# Nanobody changes against a DUF1488 family protein

The target is a DUF1488 family protein from Paraburkholderia tropica.

Target sequence: MLFEWRSVGMQIRFSREAVRFSPGGILFDAWIDDVPLVCEISSEALIEHFGASPSRTGCLIAFNAHRTEIEVVAARTIPHRVASGHCNIFRRDFHAITRTPSGQR

Starting nanobody sequence: EVQLVESGGGLVQAGGSLRLFCAASGFTVSSSPMAWLRQAPGKRREWVALISIDGTIKYAKSVKDRFTISRDNAKNTVSLQMNSLKPEDTAIYFCAKENTSGNTASLSWGQGTQVTVSS

Backbone model:
Amino acid sequence: MLFEWRSVGMQIRFSREAVRFSPGGILFDAWIDDVPLVCEISSEALIEHFGASPSRTGCLIAFNAHRTEIEVVAARTIPHRVASGHCNIFRRDFHAITRTPSGQR
Amino acid sequence: EVQLVESGGGLVQAGGSLRLFCAASGFTVSSSPMAWLRQAPGKRREWVALISIDGTIKYAKSVKDRFTISRDNAKNTVSLQMNSLKPEDTAIYFCAKENTSGNTASLSWGQGTQVTVSS
Repeated sequence: MLFEWRSVGMQIRFSREAVRFSPGGILFDAWIDDVPLVCEISSEALIEHFGASPSRTGCLIAFNAHRTEIEVVAARTIPHRVASGHCNIFRRDFHAITRTPSGQR
Repeated sequence: EVQLVESGGGLVQAGGSLRLFCAASGFTVSSSPMAWLRQAPGKRREWVALISIDGTIKYAKSVKDRFTISRDNAKNTVSLQMNSLKPEDTAIYFCAKENTSGNTASLSWGQGTQVTVSS
């Protein structure tokens, strides 16, 4: 089952298929409604926030161990950061919610 | 098909030891990076130990010097020797295998084995 996240009237889903390595981290697929995009979580986020061993394999293990939390943060980040079908997720995104004023009423 | 079956979990007093086993089928344990992860109730899943194809071993800081990962290629198993157990080591322990094809990667893991450390 694909994970769904609903925010501001959009439906965000994540693939649970295999991921891809990039020079900067791990790429994983998502959709806004039916429009595909690629998320990238940085190696720094995996190593420094999630305690990954600093290697490709270590980052993969941390990603899979924390996938649900990563997807929650990605879903909150996508509406404000996605550009040209790509959304970067950084270490700071795992601390940002408590410091960012809510715009909701 | 890749299968991983964890065993050896149980109830043990603090300061005690347990050895976990991961029986692998569908691949050779020496041909892929292997890991142990754990998840305590209400907590994030965390990695515990990693052994690379070339035999390089790494441990999480919380278990270093207490836990030992090893492979037995003849039995196609991976083991985790756990010494000086503490109540905070209580968790379900999972064995994991890295699957890689080019830049594409995933993990396979089993259903886990419960370790409970009483004070």

All structures and binding effects described here are predicted by computation, and none has been measured.

## CDR1 and CDR2

The first mutant changes the nanobody's alanine 35 to phenylalanine in CDR1 and lysine 58 to serine in CDR2. It ranks far worse than the starting design, which remains the incumbent. Ala35 rests against target Ile61, and Lys58 only grazes target Ser53. The mutant cannot be placed reliably on the target. A phenyl ring may be too large where a methyl group fitted, but the two changes cannot be separated.

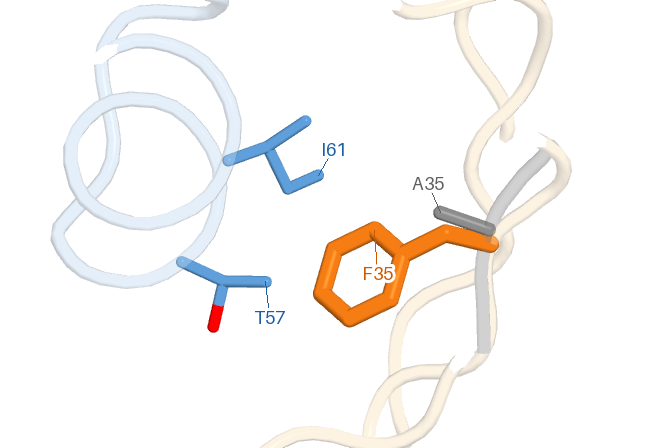
Alanine 35 to phenylalanine near target Thr57 and Ile61, with the old side chain in gray, the new one in orange and target residues in blue. The close-ups each come from a single predicted structure, whose polar contacts are dashed; the text counts only contacts that most of the models share.

## CDR3 and CDR2 along the target helix

Changing leucine 107 to methionine in CDR3 leaves the ranking about level, and the incumbent keeps leucine. Both side chains lie against Leu60, Ile61 and Asn64 of the target helix, so this patch appears to accept a flexible nonpolar residue of similar size.

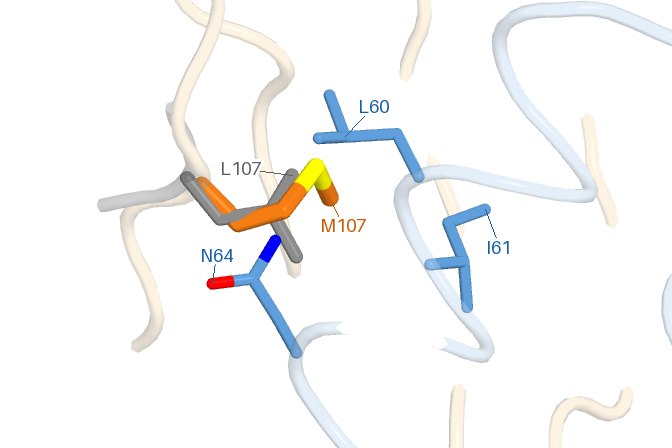
Leucine 107 to methionine, with target Leu60, Ile61 and Asn64.

With leucine 50 changed to aspartate in CDR2, the modelled interaction gets weaker, and the change is dropped. Leu50 covers target Thr57 and Ile61, whereas the mutant has no dependable binding geometry. The likely cost is a charged group losing water against a largely nonpolar surface.

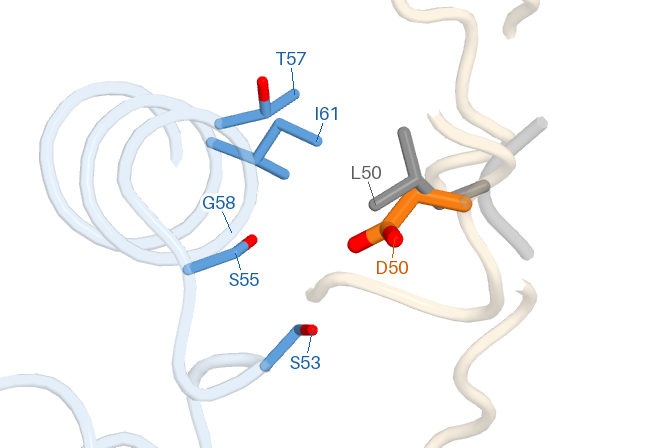
Leucine 50 to aspartate, with target Ser53, Ser55, Thr57, Gly58 and Ile61.

Lysine 58 to aspartate, also in CDR2, outperforms the incumbent in silico by a wide margin. Where lysine only brushed target Ser53, aspartate sits against it and forms a hydrogen bond. A short carboxylate plausibly meets this loop serine more readily than a long, mobile amine does. The Asp58 mutant becomes the incumbent.

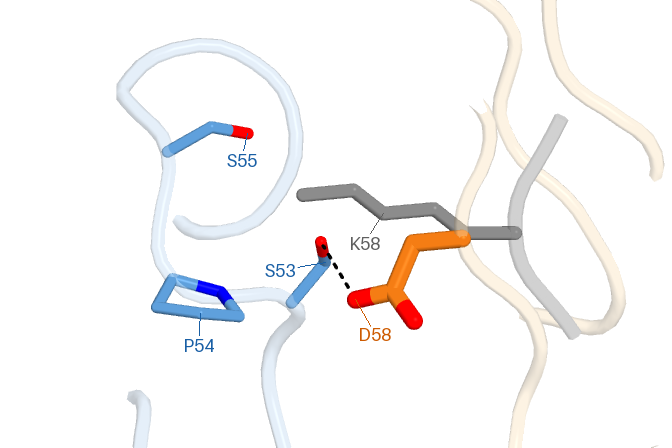
Lysine 58 to aspartate, with target Ser53, Pro54 and Ser55.

The next mutant pairs glutamate 98 to arginine with leucine 107 to tyrosine, both in CDR3. It is predicted to destabilize the complex greatly and is set aside. Glu98 hydrogen bonds to target Thr57 and touches target Leu60, which the nanobody's Leu107 also covers. No trustworthy arrangement emerges for the mutant. Charge reversal, added bulk or both could be responsible.

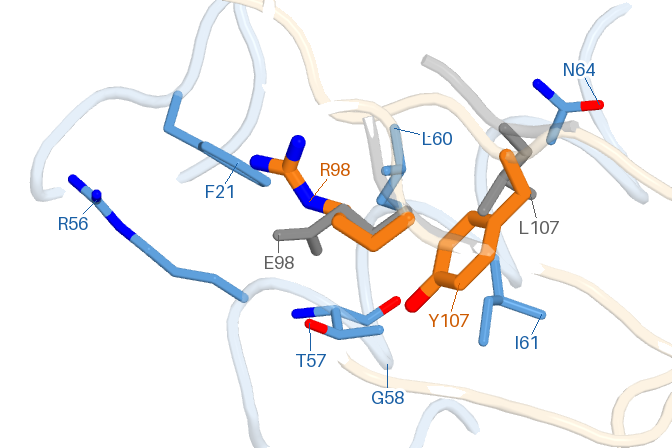
Glutamate 98 to arginine and leucine 107 to tyrosine, overlaid on the earlier design's pose, with target Phe21, Thr57, Leu60, Ile61 and Asn64.

Glutamate 98 to serine with leucine 107 to serine also ranks far worse, and the incumbent stands. The model offers no reliable new contacts to inspect. Serines are probably too short to replace the bond to target Thr57 and the cover over target Leu60 and Ile61, though each change's share is unknown.

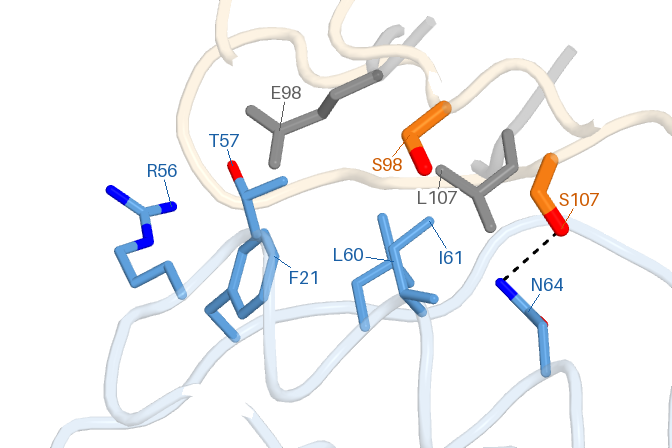
Glutamate 98 to serine and leucine 107 to serine, with target Phe21, Thr57, Leu60, Ile61 and Asn64.

## The loops around the target strand and helix

Isoleucine 53 to serine in CDR2, together with asparagine 103 to aspartate in CDR3, makes little difference in silico, and neither is kept. Nanobody position 53 has no lasting target contact in either form. Position 103 bonds to target Phe21 backbone to backbone, which aspartate does as well. The framework's Trp109 loses contact with target Asn64 at no evident cost.

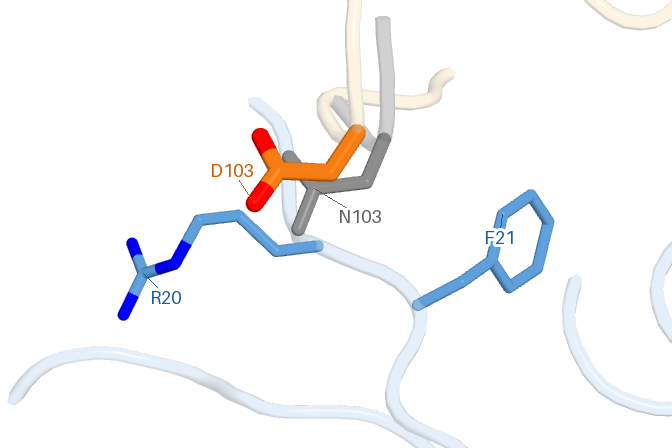
Asparagine 103 to aspartate, with target Arg20 and Phe21.

Leucine 107 to glutamate, on its own, makes the modelled interaction much weaker, so leucine stays. The incumbent's contacts with target Leu60, Ile61 and Asn64 give way to an uncertain placement. Since methionine is tolerated here, the trouble is probably charge against the nonpolar side chains of the helix.

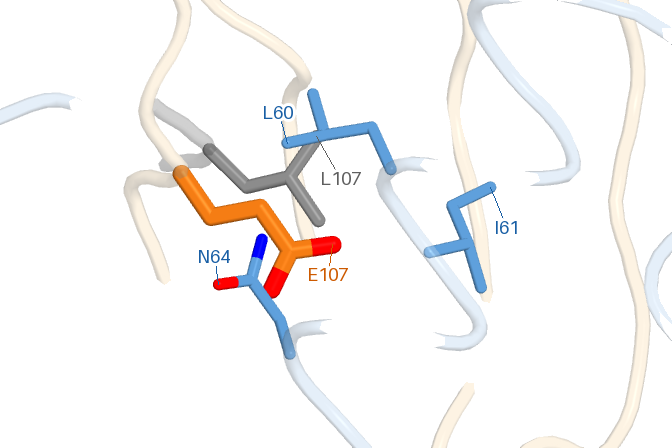
Leucine 107 to glutamate, with target Leu60, Ile61 and Asn64.

Combining threonine 104 to isoleucine with leucine 107 to glutamate in CDR3 heavily underperforms the incumbent in silico, and both are discarded. Ile104, like threonine, only skims target Ala18, Val19 and Arg20. Glu107 keeps leucine's neighbours and adds a hydrogen bond to target Asn64, while the nanobody's Trp109 loses that residue. The new bond apparently does not repay burying a carboxylate.

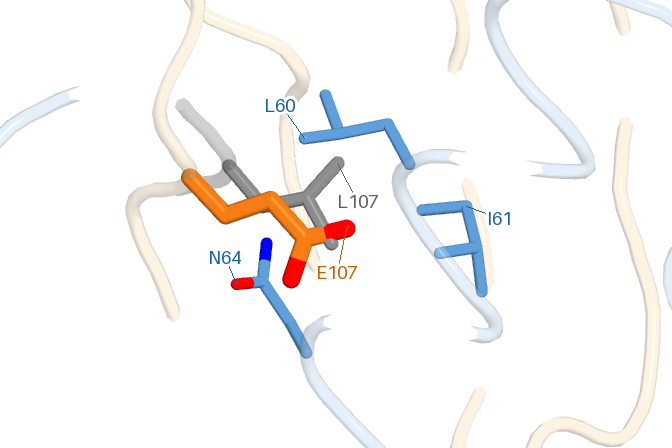
Leucine 107 to glutamate in the double mutant, with target Leu60, Ile61 and Asn64.

Serine 106 to aspartate in CDR3 ranks about the same and is not adopted. Either residue leans on target Ala18. A charge is tolerated here, right beside the nanobody's Leu107, perhaps because this side chain stays more exposed to water.

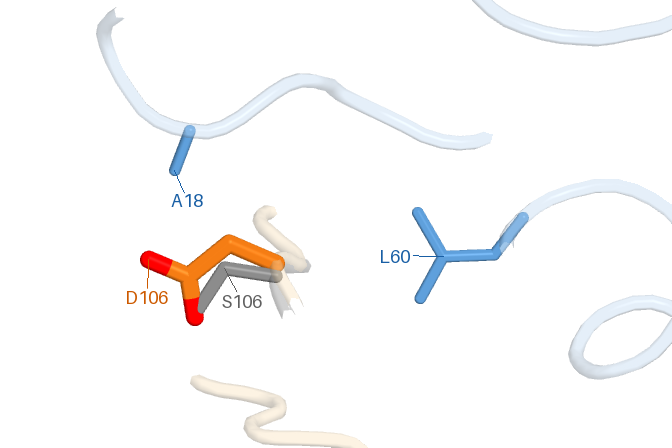
Serine 106 to aspartate, with target Ala18 and Leu60.

Threonine 104 to arginine with alanine 105 to valine, both in CDR3, is predicted to stabilize the complex, and this mutant becomes the incumbent. Where threonine made only glancing contact, Arg104 lies along target Ala18 and Arg20, hydrogen bonds to the backbone of that alanine and forms a salt bridge with target Asp29. Val105 keeps alanine's backbone bond to target Val19 and its contacts with target Phe21 and Leu60, and now also presses against target Val19.

Together these gains seem to outweigh the like charge of target Arg20 nearby, the lost salt bridge from framework Arg44 to target Glu69, and the lost backbone bond from CDR3 Asn103 to target Phe21. Neither change can take the credit alone.

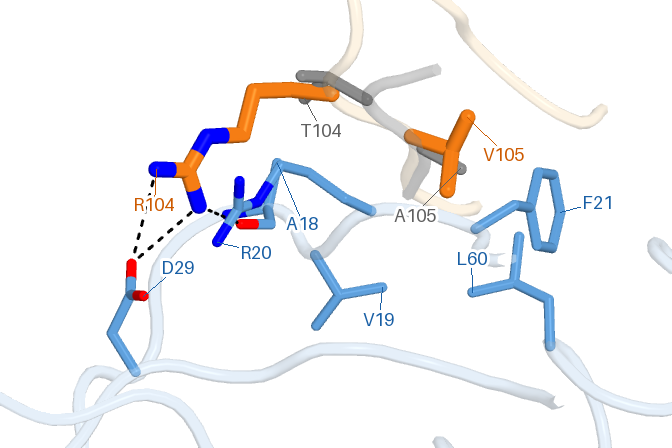
Threonine 104 to arginine and alanine 105 to valine, with target Ala18, Val19, Arg20, Phe21, Asp29 and Leu60.

## CDR1 beside the helix

When alanine 35 is changed to glycine, the design ranks far worse, and alanine is retained. In the incumbent it makes only slight contact with target Ile61. Glycine makes no persistent contact, and framework Arg44 parts from target Ala65. These small losses do not explain so large a drop. Glycine may loosen the nanobody's own structure.

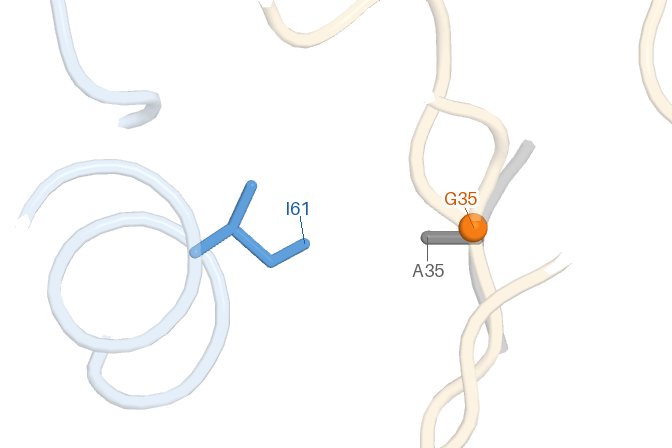
Alanine 35 to glycine, with target Ile61.

## CDR2 and CDR3 at the target loops and strands

Aspartate 58 to histidine with arginine 104 to isoleucine leaves the modelled interaction far weaker, and the incumbent holds. His58 touches target Ser53 and Pro54 but lacks aspartate's hydrogen bond. Ile104 keeps only the contact with target Arg20, giving up target Ala18 and the salt bridge to target Asp29. The nanobody's Asn103 regains its backbone bond to target Phe21, and Val105 reaches target Arg20. These gains seem a poor substitute for the lost polar contacts, though either change could dominate.

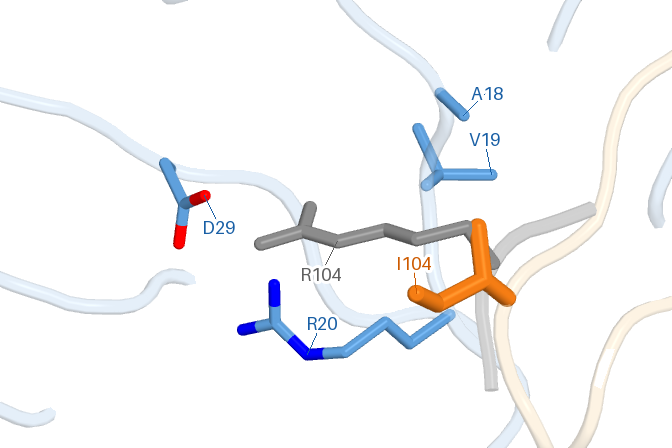
Arginine 104 to isoleucine, with target Ala18, Val19, Arg20 and Asp29.

Serine 106 to glycine is essentially neutral in silico, so serine remains. Both residues only brush target Ala18 and Leu60. Along with the aspartate result, this suggests that the side chain contributes little.

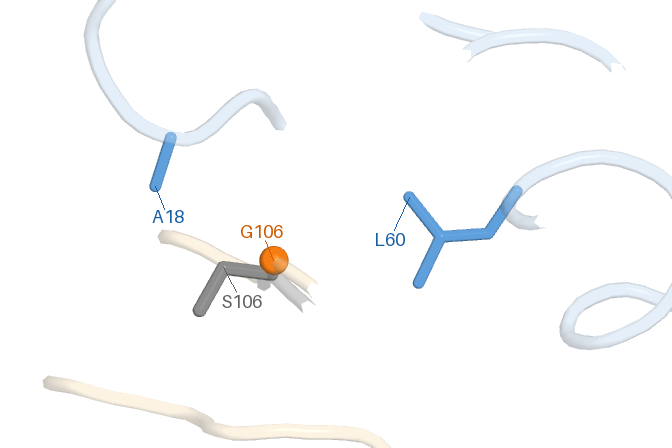
Serine 106 to glycine, with target Ala18 and Leu60.

A mutant carrying aspartate 58 to leucine and arginine 104 to histidine ranks far worse and goes no further. Its position on the target is unresolved. Leucine's side chain cannot hydrogen bond to target Ser53, and histidine, shorter than arginine and mostly uncharged, is an unlikely salt bridge partner for target Asp29. Either loss may matter.

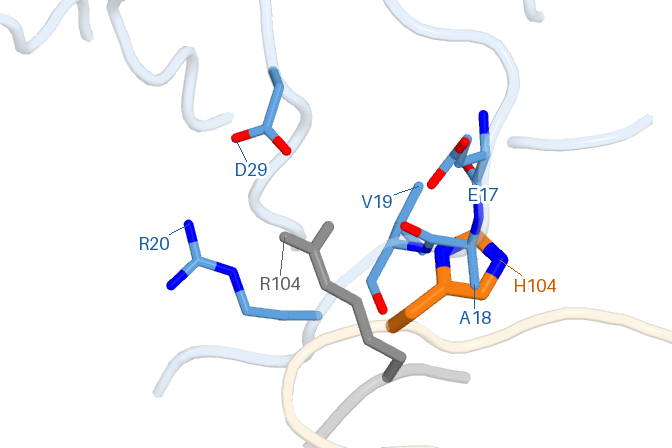
Arginine 104 to histidine, overlaid on the earlier design's pose, with target Glu17, Ala18, Val19, Arg20 and Asp29.

## The helix face

Leucine 107 to serine alone is predicted to destabilize the complex severely and is rejected. Ser107 hydrogen bonds to target Asn64 but no longer reaches target Leu60 or Ile61. Other contacts shift: the nanobody's Glu98 leaves target Phe21, for example, and its Arg44 regains the salt bridge to target Glu69. As with glutamate, a polar bond seems unable to replace nonpolar cover.

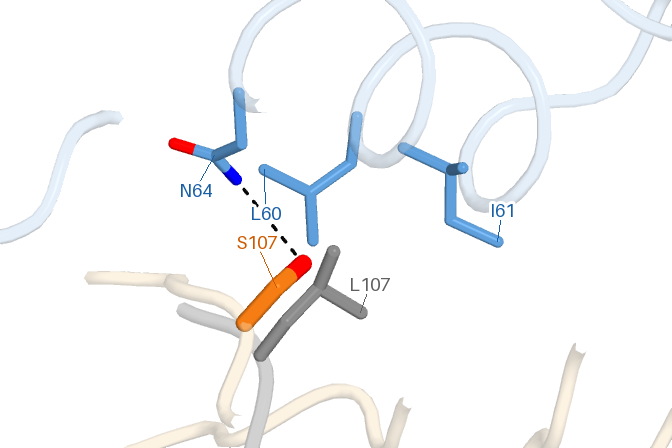
Leucine 107 to serine, with target Leu60, Ile61 and Asn64.

Leucine 50 to tyrosine in CDR2 plus leucine 107 to tyrosine in CDR3 underperforms sharply in silico, so both leucines stay. In the incumbent, Leu50 meets target Thr57 and Leu107 meets target Leu60, Ile61 and Asn64. The mutant finds no convincing fit. Rigid aromatic rings may crowd the helix, but neither tyrosine is tested alone.

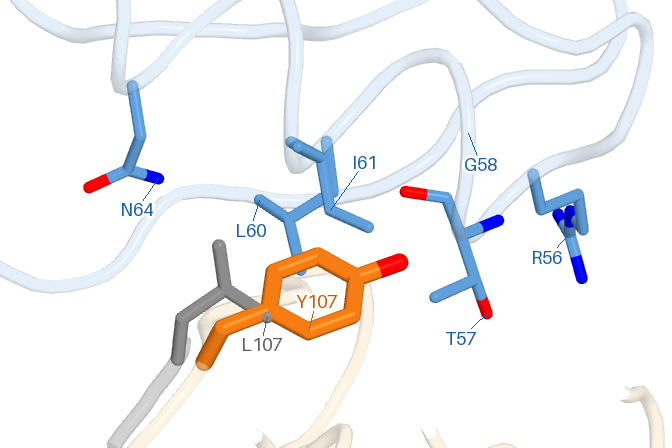
Leucine 107 to tyrosine, overlaid on the earlier design's pose, with target Thr57, Leu60, Ile61 and Asn64.

With glutamate 98 to arginine as the only change, the modelled interaction gets much weaker, and the incumbent is kept. Glu98 fits against target Phe21 and Leu60 and hydrogen bonds to target Thr57, while the arginine mutant yields no credible complex. A longer, positive side chain probably neither fits this space nor accepts that hydrogen bond.

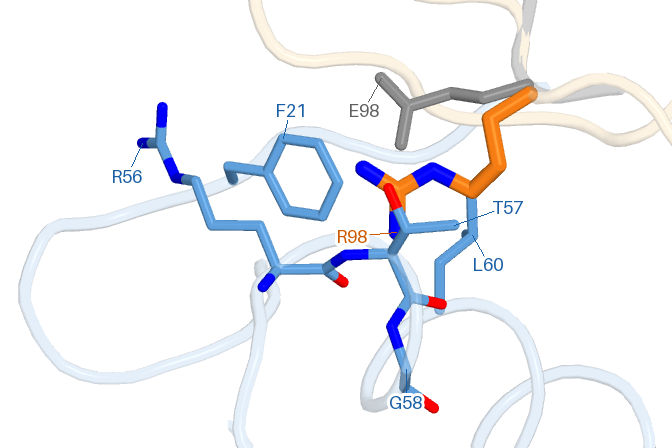
Glutamate 98 to arginine, overlaid on the earlier design's pose, with target Phe21, Arg56, Thr57 and Leu60.

## The whole interface

The best design carries lysine 58 to aspartate, threonine 104 to arginine and alanine 105 to valine. It ranks far better than the start, and its interface is predicted with confidence.

Final nanobody sequence: EVQLVESGGGLVQAGGSLRLFCAASGFTVSSSPMAWLRQAPGKRREWVALISIDGTIDYAKSVKDRFTISRDNAKNTVSLQMNSLKPEDTAIYFCAKENTSGNRVSLSWGQGTQVTVSS

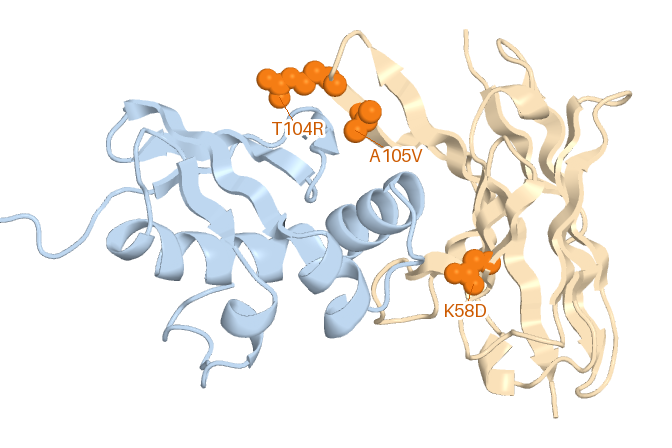
The whole final complex, with the target in pale blue, the nanobody in pale orange and the side chains that differ from the start as orange spheres.

The predictions favor a nonpolar centre with well-matched polar contacts around it. Against the target helix, they favor leucine or methionine at nanobody position 107 over target Leu60 and Ile61, glutamate at 98 bonded to target Thr57, leucine at 50 and alanine at 35. Toward the target loop, aspartate at 58 bonded to target Ser53 gives the clearest gain from a single change. At the target strands, they favor arginine at 104 and valine at 105 as a pair, reaching target Asp29 and Val19 respectively. Nanobody positions 53, 103 and 106 tolerate the changes tried.

The predictions disfavor serine or glutamate at 107, aspartate at 50, arginine at 98 and glycine at 35. They also count against aromatic rings at 35, 50 and 107, and against giving up Asp58 and Arg104 together, although that evidence comes only from combined changes.